The target was a PaaI family thioesterase from Actinomycetota: MTEKKQLLREDPQRPTGLDAHLGMEIEEGTGDGVVARMPITPNHHQPFGIVHGGVYCAIAESVASISGFLWLQETGIGGSAVGVNNSTDFIKSVPEGTIVARSVPIHRGKRQQLWQVDMTLEDGTLLAQGRVRLQNI

The starting design was a helical minibinder of 93 residues: SDFTPEEREQFAASLRRRVESPVVLPLLLEALRASADPAELRARLVAISRRLRARLARSGPAQAAEDRAVLREFDRQILATFQNLHALDQARQ

The two are predicted to dock like this:
């Protein structure tokens, strides 16, 4: 490595990435499960004032992807993981509050992973549940 | 492959730029210093996270808020560090 080549990312989170625009933050976690939080703002609303279903899909995708990446690094397999399917059920949407997302592994293998992401209000009210399949690369 | 001196300096400089916590930064720098290669660094960071989690599980009410804050910051920083180790792996290919 030479002094002219940028070895490391200057910003560990993408400054213009979707997670940043959503206002989602990782609260804690490992490759066995991640907790993230996202305060609801008007930018998350669908036209009639409840959280857009696509927002739940985006949260599920991101939290699952982070969980899978952590698992690959922590076990020494290395590499990365990319989403190849996202099936998110919308149970109950709300106009305000904070969404808490928690991931749980269903399957973690050499080639693929499957994660469940439960999305609730802070009081535990279930809002959505995602299943995200990741391809290890 | 072992970290080169240049890689070590880049990782250390990155940690110093982005980690403000006076408790978390030393843990990360010591892990980097003690590790010969990326695989060893990953293992040490996982071990430290597990230790911090175990400490939080034993915390009484007076200590729990501080122990949780340290664990949360540490886990955020090792995610960023793992992203940088992945970038290093790609650069070495």

The target site had a hydrophobic patch on a helix, formed by I66, F69 and L70, with Q73 and E74 alongside. An acidic strand ran from E25 to T30, and further surface came from the L7 to P12 loop and from G78 to S80. No experiments lie behind this account; both structures and binding outcomes were computational predictions.

The binder approached mainly through helix 4, laying L79, F82, Q83 and H86 against the patch and pairing R72 with target E27. Its helix 3 met target Q73 and E74, and its helix 1 reached target L7 and L8. Each design was built on the best binder so far, called the reference, and substitutions were carried forward only if the design improved on it.

The first design combined E to F at position 6, Q to W at position 10 and N to I at position 84, and was predicted to be strongly unfavorable for binding. Binder W10 lay against target L7 and L8, as the glutamine had, F6 grazed L8, and I84 reached P12. Meanwhile, binder L79 lost contact with target F69. Extra hydrophobic bulk by the loop may have disturbed the central packing, but no single substitution could be blamed.

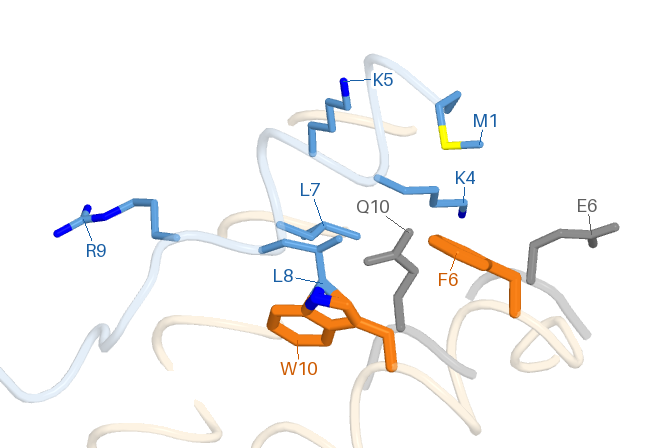
Q to W at position 10 and E to F at position 6 near target L7, L8 and R9, with old side chains gray, new ones orange and target residues blue. The close-ups each come from a single predicted structure, whose polar contacts are dashed; only those that persist from model to model count as bonds in the text.

The design with H to E at position 86 performed worse than the reference in the predictions. The glutamate kept the packing against target F69 and G79 and added hydrogen bonds to Q73 and the G79 backbone. Partly burying a negative charge may have cost more than those bonds repaid.

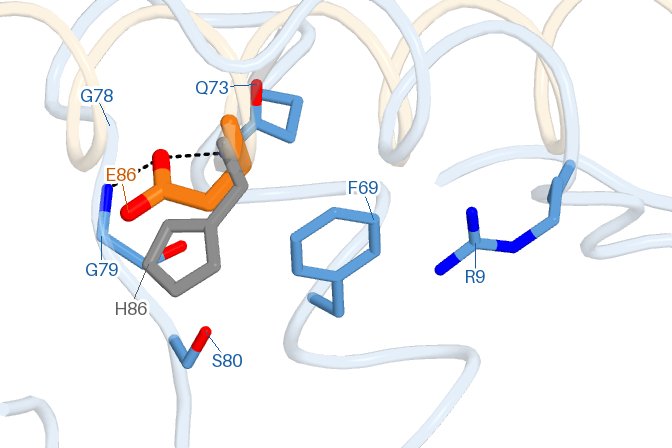
H to E at position 86, with target F69, Q73 and G79.

For R to L at position 18, R to Q at position 53 and F to S at position 82, the computed verdict was a large loss. The binder could no longer be placed reliably on the target. Both arginines had made only glancing contacts, whereas F82 had nestled among target F69, L70, Q73 and E74. Removing that ring was a plausible cause, although this design did not isolate it.

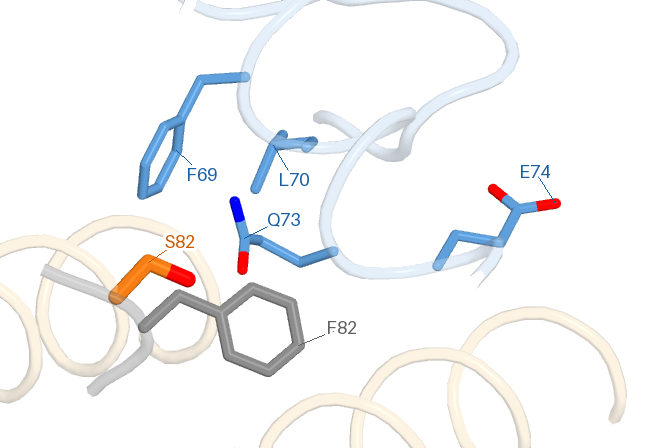
F to S at position 82, with target F69, L70, Q73 and E74.

Changing N to Y at position 84 had no net effect on predicted binding. The asparagine had no steady partner, and the larger tyrosine only brushed target L8 and R9, apparently too lightly to matter.

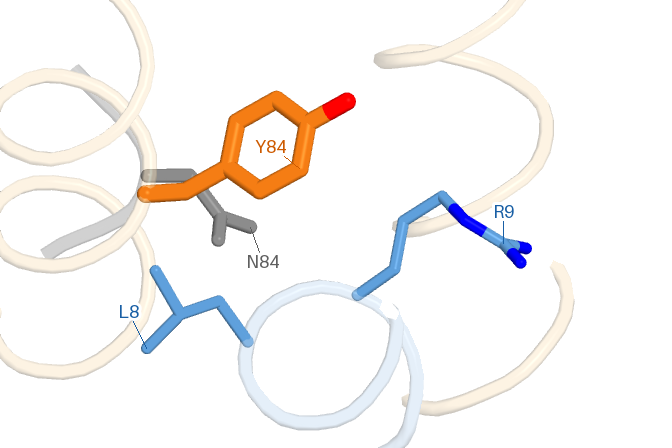
N to Y at position 84, beside target L8 and R9.

Substituting F to Y at position 82 was expected to impair binding severely. No dependable bound arrangement emerged. Tyrosine adds just a hydroxyl, which suggested that the space beside target F69 and L70 had little tolerance for extra length or polarity.

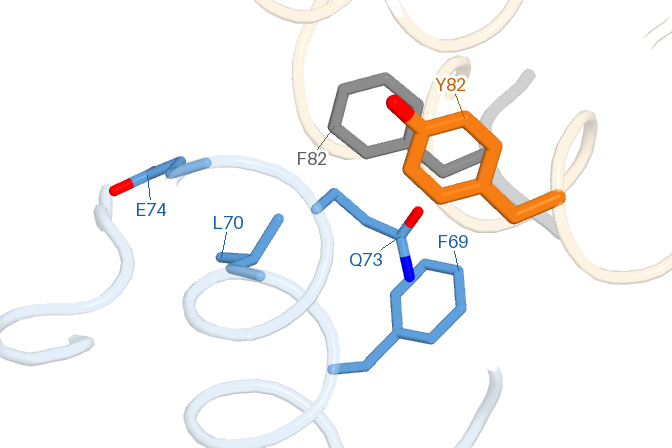
F to Y at position 82, among target F69, L70, Q73 and E74.

R to M at position 18 was computed to be highly unfavorable. The arginine had only skimmed target P12, yet with methionine the binder's placement became uncertain. That slight contact did not explain so large an effect.

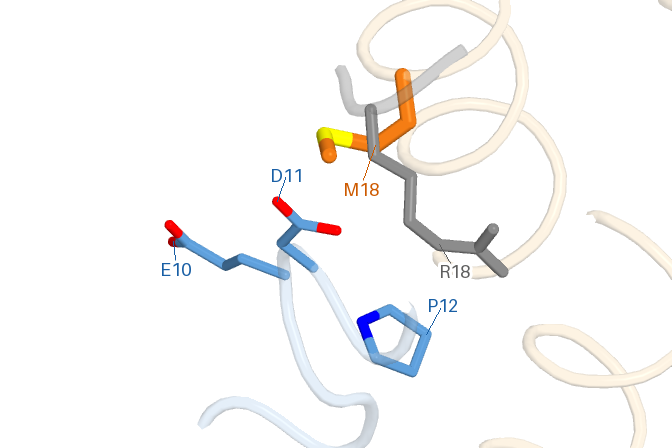
R to M at position 18, near target E10, D11 and P12.

With A to F at position 87, the modelled design performed on par with the reference. The alanine had grazed target L7, while the new ring rested against target R9, and binder Q10 gained a hydrogen bond to the L7 backbone. These additions at the edge of the site brought no evident benefit.

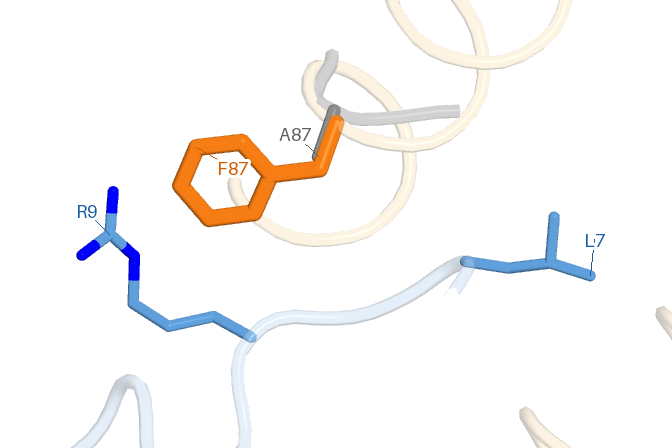
A to F at position 87, with target L7 and R9.

For E to R at position 6, the predicted verdict was neutral. Neither side chain held a lasting contact with the target, which probably explained why even a charge reversal was tolerated.

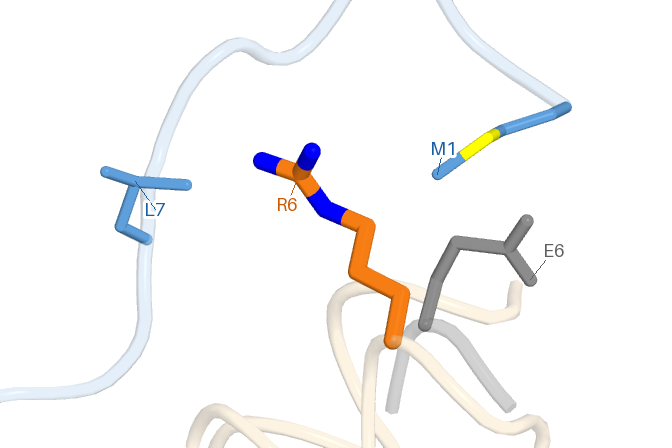
E to R at position 6, with target M1 and L7.

The binder was next changed by F to R at position 82, and a large predicted impairment followed. The complex could not be modelled with confidence. A flexible, charged side chain was presumably a poor replacement for a flat, nonpolar ring against target F69 and L70.

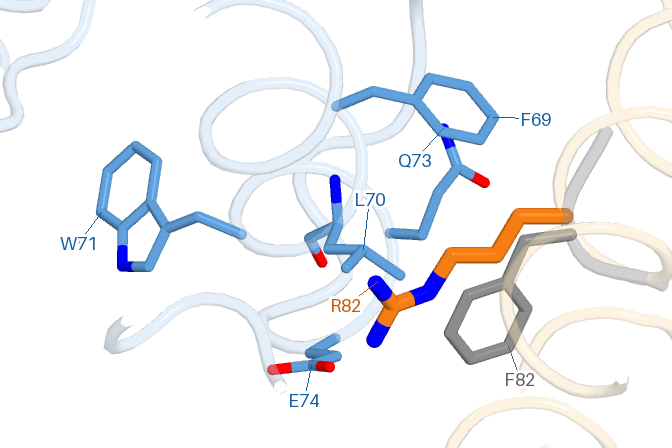
F to R at position 82, overlaid on the reference's pose beside target F69, L70, Q73 and E74.

R to L at position 18, this time alone, was expected to weaken binding. Leucine packed against target D11 and P12, more closely than arginine had, but binder L79 exchanged its contact with target F69 for one with I26. Together with the methionine result, this hinted that arginine's charge was useful near target E10 and D11, though no salt bridge was seen there.

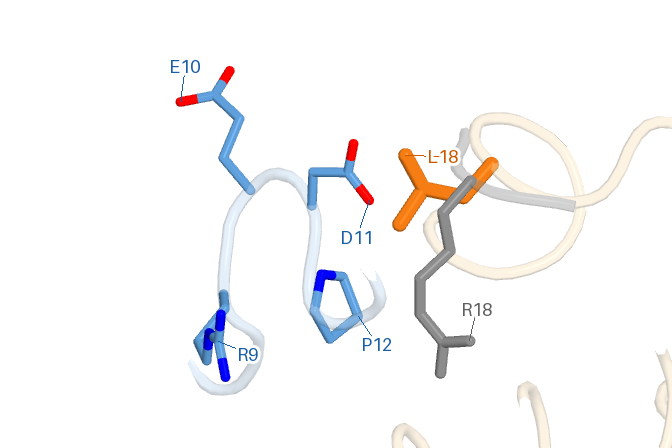
R to L at position 18, alongside target R9 to P12.

I to K at position 78 was predicted to be strongly favorable, and this design became the reference. Isoleucine had made no steady target contact. Lysine formed a salt bridge with target E74 and a hydrogen bond to the G29 backbone. Its long chain and terminal amine thus engaged both the target's helix and its strand, a likely source of the gain.

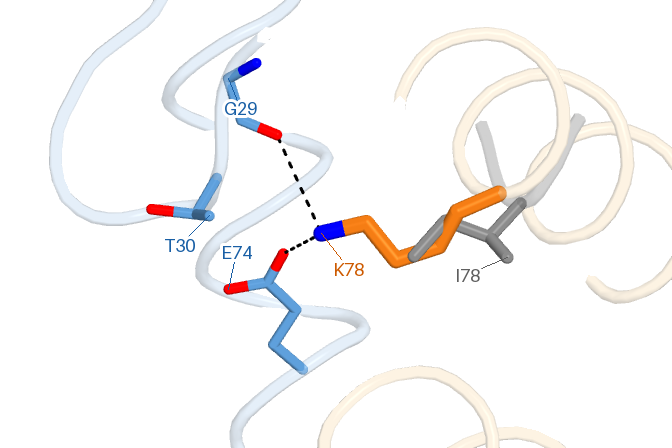
I to K at position 78, with target G29, T30 and E74.

The design with D to E at position 75 was computed to perform about as well as the new reference. Aspartate had packed against target E28 and hydrogen-bonded to the G29 backbone, whereas the longer glutamate only brushed G29 and T30. A new hydrogen bond from binder N84 to the backbone of target R9 may have compensated.

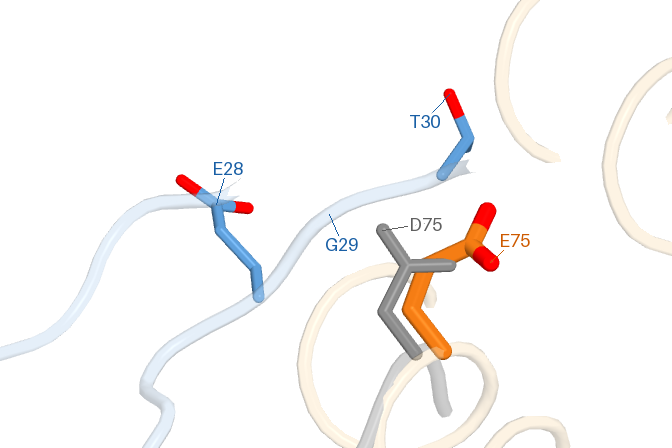
D to E at position 75, beside target E28, G29 and T30.

For F to W at position 82, the modelled verdict was a large loss. Again there was no trustworthy placement of the binder. Tryptophan is aromatic and largely nonpolar, so the result suggested that size and shape mattered here as well as polarity.

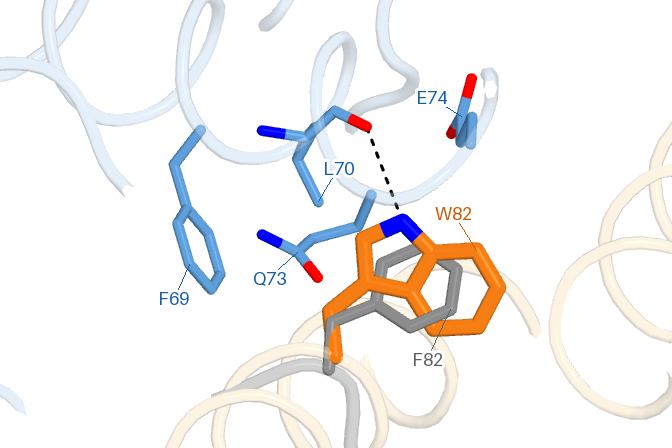
F to W at position 82, with target F69, L70, Q73 and E74.

Changing E to W at position 7, Q to D at position 10 and L to V at position 79 impaired predicted binding. Binder W7 gained packing against target L8, D10 remained marginal like the glutamine before it, and binder R53 formed a salt bridge with target E28. Valine, however, reached only target L70, where leucine had also covered I66 and F69. That thinner coverage may have outweighed the additions, though the substitutions were not tested separately.

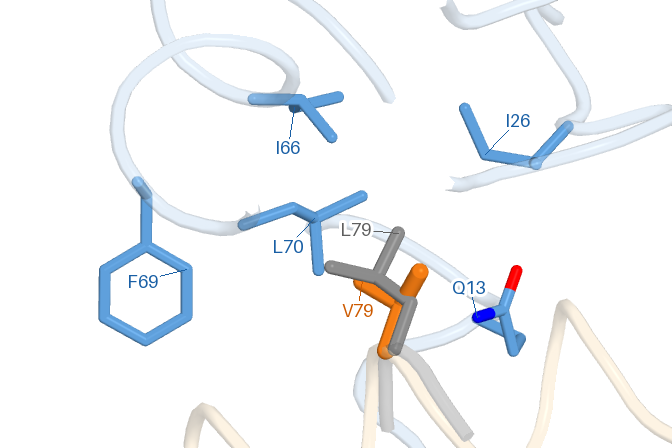
L to V at position 79, facing target I66, F69 and L70.

Together, R to H at position 17, D to H at position 75 and H to Q at position 86 were expected to improve binding, and all three joined K78 in the reference. Binder H17 packed against target E10, which the arginine had only grazed. H75 kept the aspartate's contact with target E28 and its hydrogen bond to the G29 backbone, added packing on G29, and removed a negative charge beside the acidic strand.

Binder Q86 retained the packing on target F69 and G79 and gained hydrogen bonds to Q73 and the G79 backbone. Glutamate had made the same contacts in a design that fared worse, so a neutral amide may have supplied those bonds at lower cost. Credit nevertheless belonged to the three substitutions as a group.

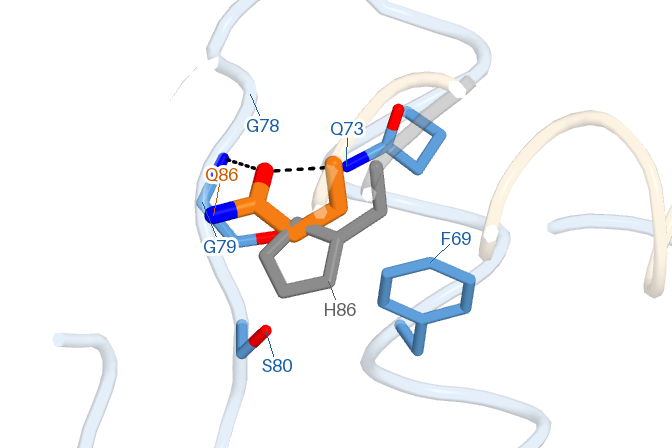
H to Q at position 86, with target F69, Q73 and G79.

R to M at position 42 was predicted to be very unfavorable. Methionine still lay against target Q73 but lost the arginine's hydrogen bond to it. Binder Q86 also lost its bond to Q73 and its packing on G79, bonding to target S80 instead, and binder R76 lost a salt bridge with target E27. The arginine may therefore have helped organize a wider polar network.

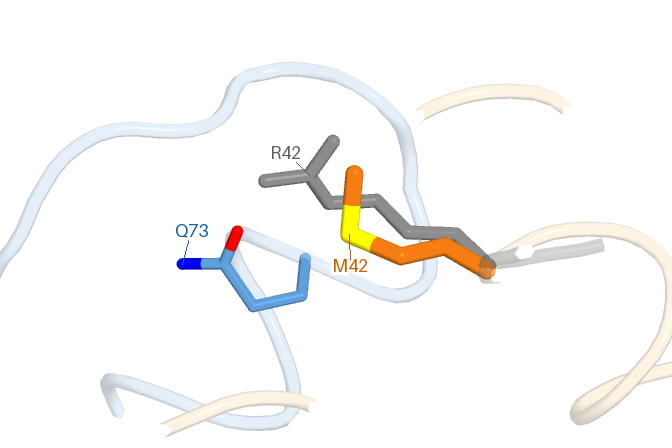
R to M at position 42, beside target Q73.

A design combining R to K at position 18, R to M at position 72 and L to N at position 79 performed far worse than the reference in the predictions. Its bound arrangement was too uncertain to assign contacts. Previously, binder R18 had rested on target D11, R72 had paired with E27, and L79 had covered the hydrophobic patch. Removing a charge partner and placing an amide on that patch were both plausible penalties, but their shares could not be separated.

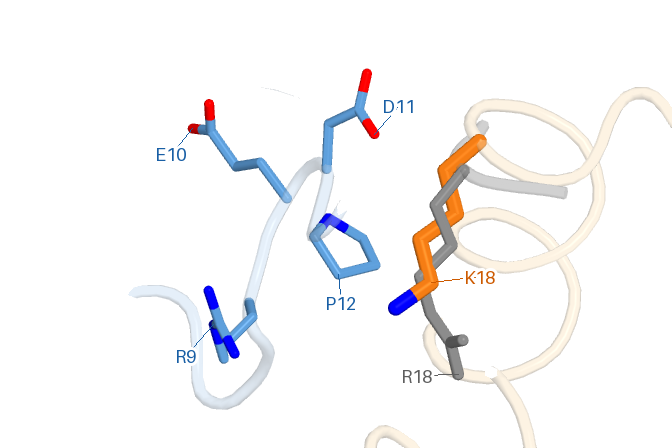
R to K at position 18, overlaid on the reference's pose near target R9 to P12.

The best design overall carried R to H at position 17, D to H at position 75, I to K at position 78 and H to Q at position 86, and was predicted to bind far better than the start, with a confidently modelled interface. Its sequence was: SDFTPEEREQFAASLRHRVESPVVLPLLLEALRASADPAELRARLVAISRRLRARLARSGPAQAAEDRAVLREFHRQKLATFQNLQALDQARQ

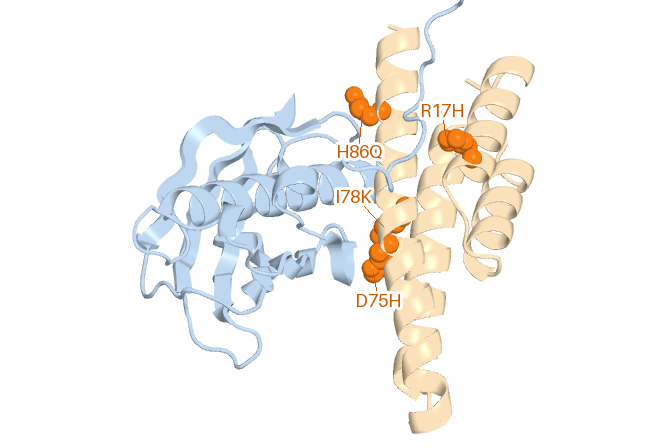
The final complex, with the target pale blue, the binder pale orange and side chains that differ from the start as orange spheres.

The predictions favored a binder with a closely fitted hydrophobic center on helix 4: phenylalanine at position 82 and, on less direct evidence, leucine at 79. Around it they favored basic side chains with specific partners, most clearly lysine at 78 for target E74 and G29, and arginine at 42 for target Q73. Arginines at 72 and 76 complemented the acidic strand, and arginine at 18 was best retained. Histidines at 17 and 75 with glutamine at 86 were favored as a set.

The predictions argued against a smaller, larger or more polar residue at binder position 82, nonpolar replacements at 18 or 42, and a negative charge at 86. Adding aromatic bulk near target L7 to R9 gave no predicted advantage in any design that included it.